The target was an Arm DNA-binding domain-containing protein from Pseudomonas.

Target sequence: MGTRMPLTALQVKNAAPRERDYGLADGGGLFLWIRAAGGKSWRFRFRLDAKQSHISLGTVDKVTLAQARGGCARFRRRLLRSYYQ

Starting antibody Fv, numbered sequentially along each chain: VH: DVQLQESGPSLVKPSQTLSLTCSVTGDSITSDEWSWIRKFPGNRLEYMGYVSDSGNTFYNPSLKSRISITRDTSKNQYYLDLNSVTTEDTATYYCANDDFDYWGQGTLVTVSA VL: DIVLTQSPATLSVTPGNSVSLSCRASQSVLRLLHWYQQKSHESPRLLIKYASTLESGIPSRFSGSGSGTDFTLSINSVETEDFGMYFCQQFTFLNSTFGGGTKLEIK

Computed backbone of the complex, before any changes:
């Protein structure tokens, strides 16, 4: 099984639409989501109440890879705090 | 015992840069993320942006690249620079931590000729 | 951008009565919402963390409920020191937004 590698800024820029929507994982639940119709957005996948959930974090033209990573870390901390109050 | 205190000028002229300091005591600024918030006359609150524990930033798009948030870990301070101010930037400016459970007392900045 | 709509804008109440203040988000913010009281010339005072957790030092007559898009701050038996402005704040991702506030005033 191959080693999972985080995305690079070039991979984010060069990701092209395919026949169906698809995602490229960055790690830690962060995904670049590429729509078949075009457009790329960040999504964060996480578990809530034993169910897998996700949240859209904005488009790549508004949110950089570095901001998406930092934003996911902040969101994860805040989600944990909301749970263990 | 985390405490935040804003400091800087209370009066700034239009077109100048508004520069504020947040001094943090009771914790290292590298162990949290730090925000600037402002309150306009009329009680409207606006989130301005943050600097992370790794030095990454986010700025509210409403500020249109006029904003810079920086930090100096050796002084345990972080800073707000807001360029090209107008009278519409008159507000009380607050610093706060990531979870918003610690706020500074706020500093009123008036932009007037 | 996530818009928080607070209602009513002004709420008049006789001390001793109870009130509920509403905050509605334009999209789900999960439980990542705080409630604040703010009096003139003071910093915001955190009352309720994460929709429903009472902040240390805040009287138990304050409570919060809700998740997702609809949130309520309740004040049981309003006291005279409770009059002032109340704000909700969401902080789900990079940006954060505040509601327009509810002014709680004596009837």
């Amino acid at each position: 099984m191959g080693t999972r590698m985080p995305l690079t800024a070039l991979q984010v820029k060069n990701a092209a639409p395919r026949e169906r929507d698809y995602g490229l994982a960055d790690g830690g639940g962060l995904f670049l989501w590429i729509r078949a119709a075009g457009g790329k957005s960040w999504r964060f996948r996480f578990r809530l109440d034993a169910k897998q959930s996700h949240i859209s974090l904005g488009t790549v033209d508004k949110v950089t890879l570095a901001q998406a990573r930092g934003g996911c870390a902040r969101f994860r901390r805040r989600l944990l705090r909301s749970y263990y109050q | 015992d985390v405490q935040l205190q804003e400091s800087g000028p209370s009066l700034v002229k239009p077109s100048q840069t508004l520069s504020l300091t947040c001094s943090v005591t009771g914790d290292s600024i590298t162990s949290d993320e730090w925000s600037w918030i402002r309150k306009f006359p009329g009680n409207r609150l606006e989130y301005m942006g943050y600097v992370s524990d790794s030095g990454n930033t986010f700025y509210n798009p409403s500020l249109k690249s006029r904003i810079s948030i920086t930090r100096d870990t050796s002084k345990n301070q972080y800073y707000l620079d807001l360029n090209s101010v107008t009278t519409e930037d008159t507000a009380t400016y607050y610093c706060a931590n990531d979870d918003f459970d610690y706020w500074g007392q706020g500093t009123l900045v008036t932009v007037s000729a | 951008d996530i818009v928080l709509t607070q209602s009513p804008a002004t709420l008049s109440v006789t001390p001793g009565n109870s009130v509920s203040l509403s905050c509605r988000a334009s999209q789900s913010v999960l439980r990542l919402l705080h409630w604040y009281q703010q009096k003139s010339h003071e910093s915001p005072r955190l009352l309720i963390k994460y929709a429903s957790t009472l902040e240390s030092g805040i009287p138990s007559r304050f409570s919060g409920s809700g998740s997702g898009t609809d949130f309520t701050l309740s004040i049981n038996s309003v006291e005279t020191e409770d009059f002032g402005m109340y704000f909700c704040q969401q902080f789900t991702f990079l940006n954060s937004t505040f509601g327009g506030g509810t002014k709680l005033e004596i009837k």

All structures were computed, and every binding outcome was inferred from them rather than measured.

The first mutant combined heavy D98E/D99W with light F93S. Heavy D98 had formed salt bridges with target R74, R77, R78 and R81, heavy D99 had paired with R81, and light F93 had rested against target L57 and G71. With these substitutions in the sequence, predicted affinity was far lower. No reliable binding pose emerged to explain the loss, and the starting design was retained.

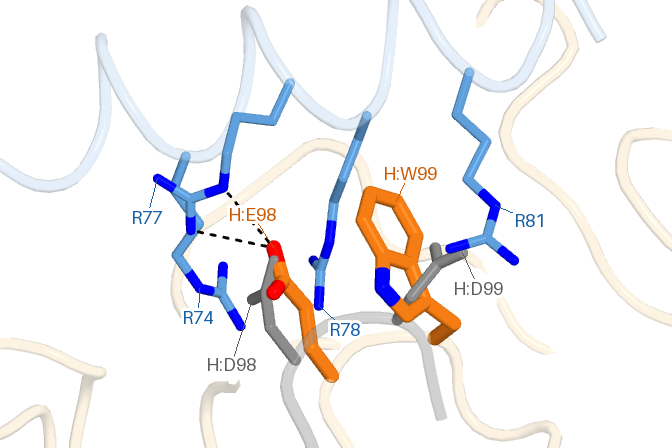
Heavy D98E/D99W, with old side chains in gray, new ones in orange, and target R74, R77, R78 and R81 in blue. Dashes in these pictures mark polar contacts in a single prediction; a bond that most other predictions lack is treated as absent in the text.

Heavy D53R/F58Y was tested with light L30F. Heavy D53 had lacked a stable contact, heavy F58 had grazed target Q67, and light L30 had touched target F75. When these were introduced, predicted binding improved, and all three were carried forward. Light F30 reached target F46, L48, I55, F75 and L79, whereas heavy Y58 added nothing and heavy R53 lay near the like-charged target R77 and R81. Fuller coverage of the hydrophobic patch was a plausible cause, though it was not isolated.

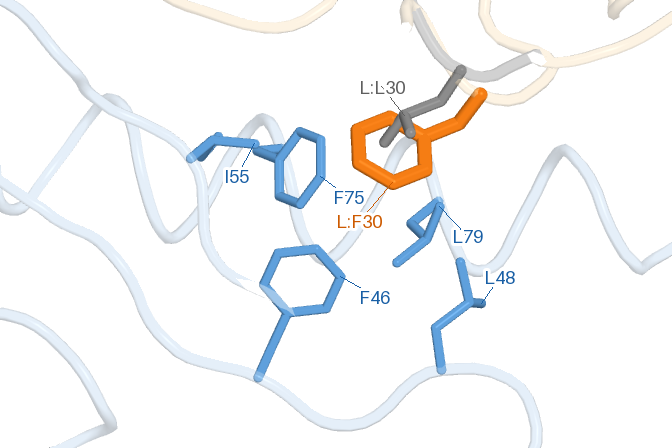
Light L30F with target F46, L48, I55, F75 and L79.

Heavy D98H with light F93W/L94M replaced the arginine-binding aspartate, the ring against target L57 and G71, and a leucine against target V63 and Q67. This mutant was predicted to bind more loosely than the best design so far. Light W93 gained packing and hydrogen bonds, and light M94 kept the same partners. Heavy H98 contacted only target R78, so the loss of its side-chain bonds to the arginines may have outweighed those gains.

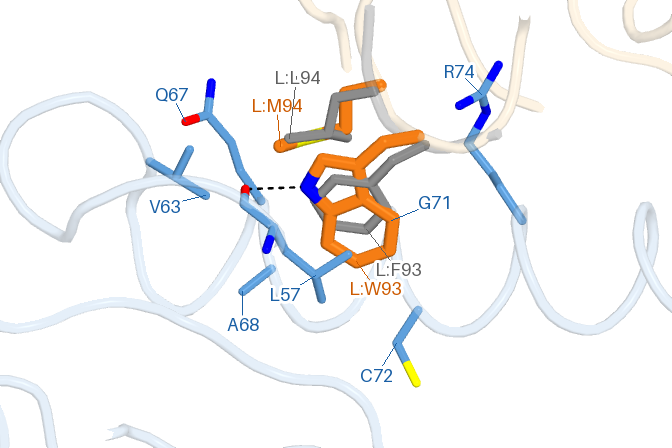
Light F93W/L94M with target L57, V63, Q67, G71, C72 and R74.

Heavy E33W removed a glutamate that had paired with target R74 and R77. The modelled grip was about as tight as before, and the substitution was not kept. The tryptophan lay against target G70 and R74, and this packing perhaps offset the lost salt bridges.

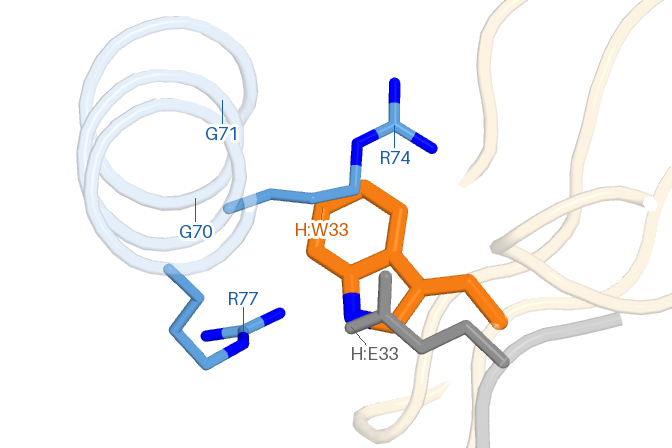
Heavy E33W with target G70, G71, R74 and R77.

Heavy E33D/S52E with light T92M shortened the same glutamate. Heavy S52 had made no lasting contact, and light T92 had touched target F75. The mutant gained predicted affinity and became the best design so far. Heavy D33 kept the salt bridges, heavy E52 brushed target G70 and R74, and light M92 stayed on F75. The contacts changed too little to explain the gain, although extra negative charge near the arginines may have helped.

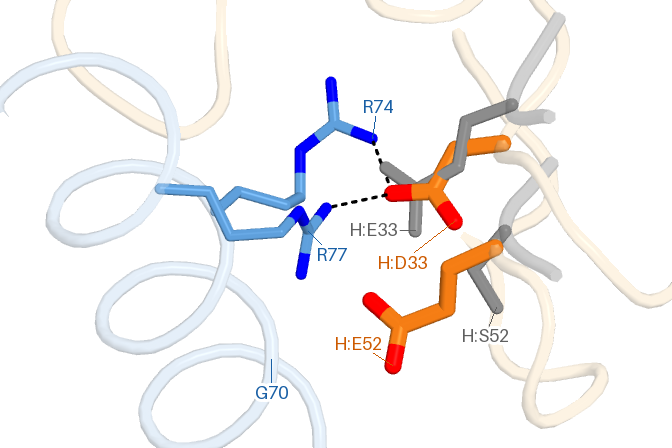
Heavy E33D/S52E with target G70, R74 and R77.

Heavy D98N with light T53A/M92L altered residues that had contacted the target's arginine cluster, Q85 and F75, respectively. The computed effect was about neutral, and none was adopted. Both light-chain positions kept their partners. Heavy N98 hydrogen-bonded to target R74 and R78, suggesting that a polar group of aspartate's size could stand in for the charge.

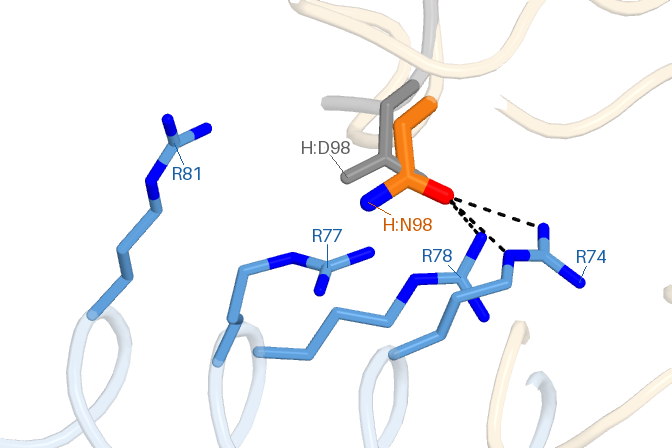
Heavy D98N with target R74, R77, R78 and R81.

Light F93Q replaced the ring lying against target L57 and G71. With glutamine in place, predicted affinity was essentially unchanged, and phenylalanine was retained. Light Q93 found no stable partner, but light M92 reached target I55 and light L94 reached L57, possibly compensating.

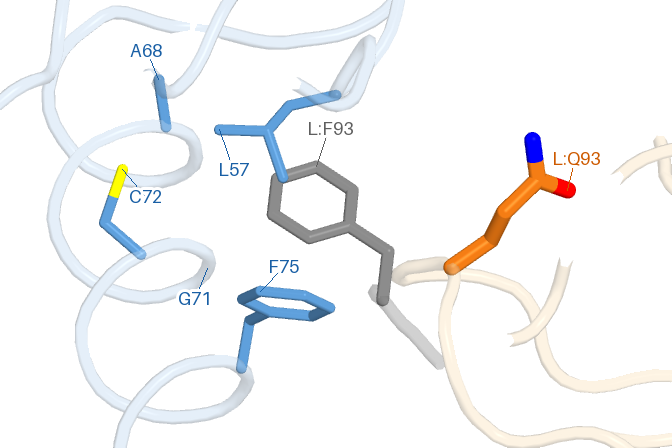
Light F93Q with target L57, A68, G71, C72 and F75.

Heavy F100Q was combined with light M92W/F93N. Heavy F100 had skimmed target R78, while the light-chain pair had covered target F75, L57 and G71. Introducing them greatly weakened predicted binding. Heavy Q100 and light N93 made no persistent contacts. Light W92 spread over target F46, I55 and F75, while light F30 lost F46. Crowding at the patch or loss of support for the heavy CDR3 loop could have contributed.

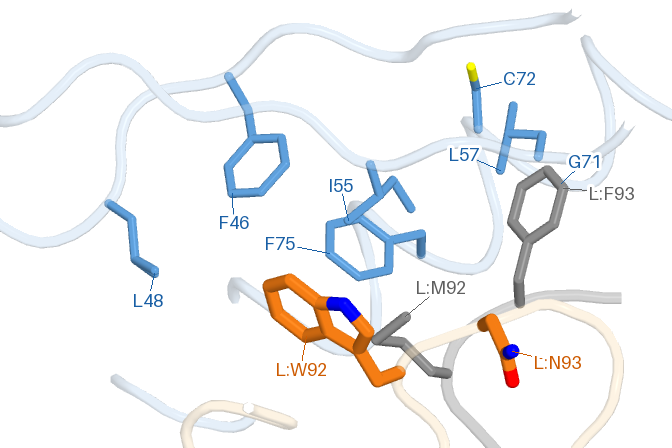
Light M92W/F93N with target F46, L48, I55, L57, G71 and F75.

Heavy D33L with light R31Y/F93M changed the acid paired with target R74 and R77, an arginine against target S82 and Y83, and the ring on target L57 and G71. This mutant was expected to bind more loosely. Light Y31 kept its partners, light M93 only grazed target S56, and heavy L33 merely rested on R74. Heavy D98 also lost its salt bridges to target R74 and R81, so a broader weakening of charge pairing was a possible cause.

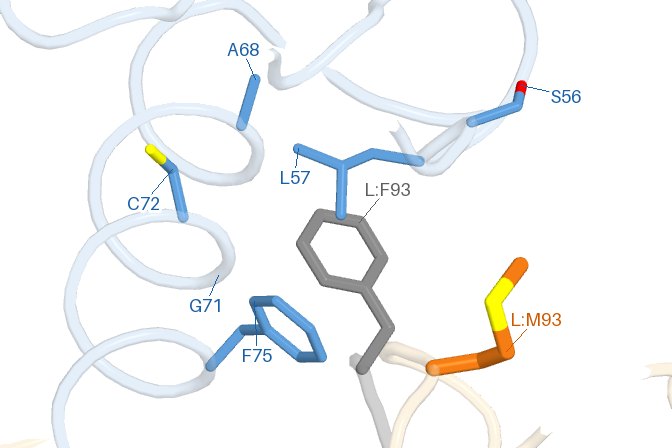
Light F93M with target S56, L57, G71 and F75.

Heavy Y50E was paired with light F30V/R31Y. Heavy Y50 had lain against target R74, light F30 against the hydrophobic patch, and light R31 against target S82 and Y83. Once these were made, the predicted grip was far looser. The binder could not be placed with confidence, so contacts offered no explanation, though valine may have been too short to span the patch.

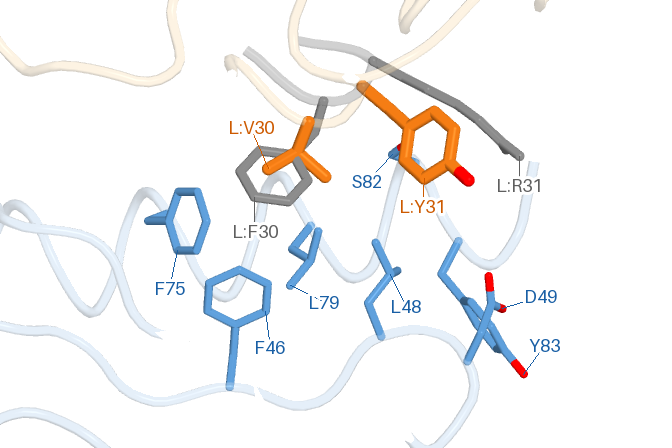
Light F30V/R31Y with target F46, L48, F75, L79, S82 and Y83.

Heavy Y50I alone replaced the tyrosine on target R74. The mutant roughly kept the predicted affinity of the best design so far and was not adopted. Isoleucine still touched R74, whose salt bridging shifted from heavy D33 and D98 to heavy E52. An aromatic ring therefore appeared dispensable here.

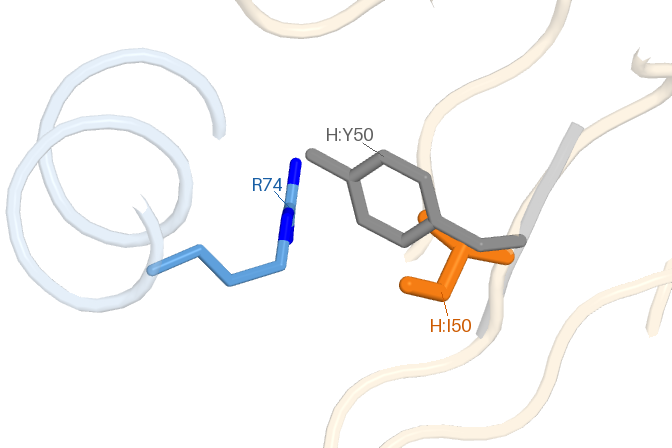
Heavy Y50I with target R74.

Heavy D98V with light F30H/F91W changed the acid at the target's arginine cluster, the ring on its hydrophobic patch and a ring against its R78. The computed effect was strongly unfavorable. Light W91 preserved the R78 contacts, but heavy V98 scarcely reached the arginines, and light H30 retained only target L48. Weakening both regions together probably accounted for the size of the loss.

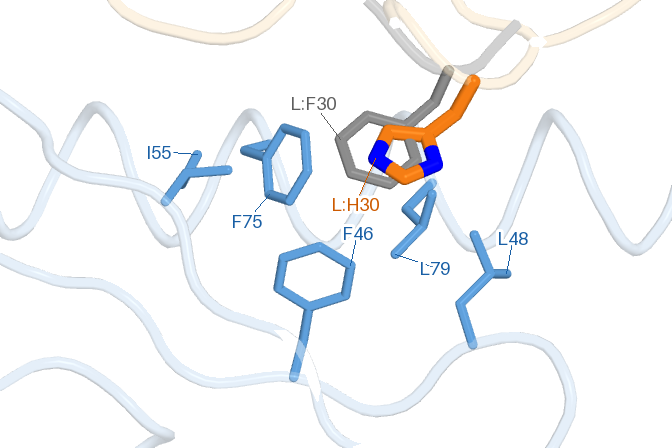
Light F30H with target F46, L48, I55, F75 and L79.

Heavy Y50L/E52G/D98W replaced the tyrosine on target R74, the glutamate near target G70 and R74, and the arginine-binding aspartate. With these in the sequence, predicted affinity was lower. Heavy L50 still touched R74, heavy G52 had no regular partner, and heavy W98 lay against target R77, R78 and R81. Removing two acids beside a positive surface likely cost more than the new packing returned.

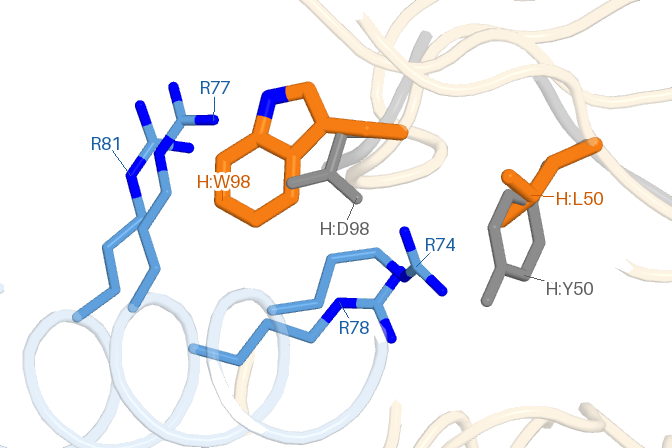
Heavy Y50L/D98W with target R74, R77, R78 and R81.

Light F93P exchanged the ring on target L57 and G71 for proline. When it was introduced, predicted binding improved, and it was carried forward. Proline kept those contacts and added target I55 and F75. Its compact ring may have fitted the patch better while restraining the light CDR3 backbone.

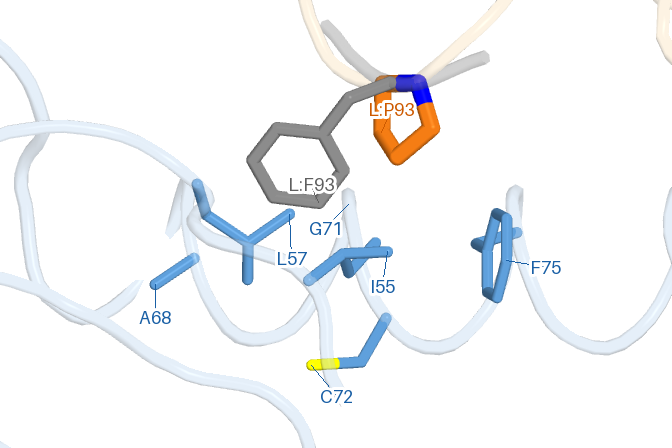
Light F93P with target I55, L57, G71 and F75.

Heavy Y50S/Y58Q with light Y50Q replaced three tyrosines. Heavy Y50 had touched target R74, heavy Y58 had grazed target Q67, and light Y50 had covered target R78, R81, S82 and Q85. The mutant was predicted to bind more loosely. Heavy Q58 gained a hydrogen bond to the Q67 backbone, but heavy T57 lost its bond to that residue. Heavy S50 hardly reached R74, and light Q50 kept only R81 and S82, so reduced packing along the helix was a likely reason.

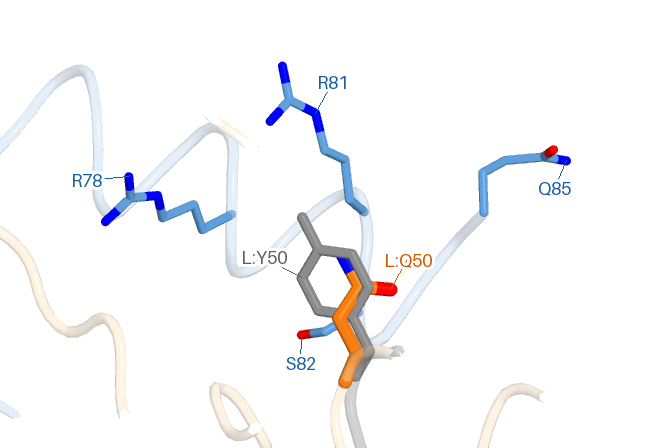
Light Y50Q with target R78, R81, S82 and Q85.

The best design overall carried heavy E33D/S52E/D53R/F58Y and light L30F/T92M/F93P. It was predicted to bind far better than the starting design, with a confidently modelled interface.

Final sequence: VH: DVQLQESGPSLVKPSQTLSLTCSVTGDSITSDDWSWIRKFPGNRLEYMGYVERSGNTYYNPSLKSRISITRDTSKNQYYLDLNSVTTEDTATYYCANDDFDYWGQGTLVTVSA VL: DIVLTQSPATLSVTPGNSVSLSCRASQSVFRLLHWYQQKSHESPRLLIKYASTLESGIPSRFSGSGSGTDFTLSINSVETEDFGMYFCQQFMPLNSTFGGGTKLEIK

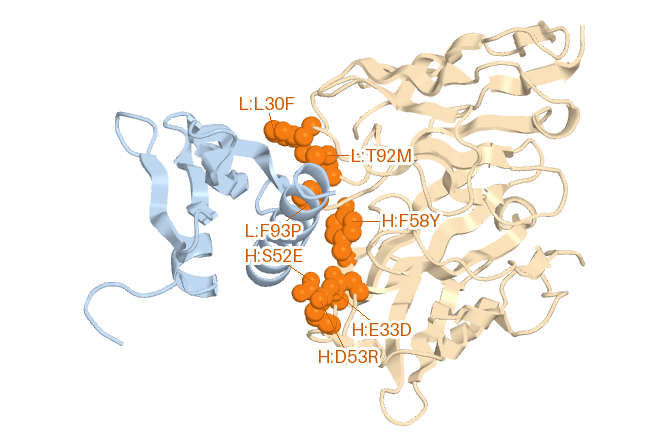
The final complex, with the target in pale blue, the binder in pale orange and side chains that differ from the start as orange spheres.

Overall, the predictions favored a binder that engaged two target surfaces together. Facing target R74, R77, R78 and R81, they favored acids at heavy 33, 98 and 99, supported by packing from heavy Y50 and light Y50 and F91. Tryptophan at heavy 33, isoleucine at heavy 50 and asparagine at heavy 98 were tolerated. Facing the hydrophobic patch of target F46, L48, I55, L57 and F75, they favored phenylalanine at light 30, methionine or leucine at light 92, and proline at light 93, the only gain traced to a single substitution. They disfavored mutants with bulky or nonpolar residues at heavy 98, small or charged ones at heavy 50, smaller or more polar ones at light 30, or tryptophan at light 92, although each of these was tested only alongside other substitutions.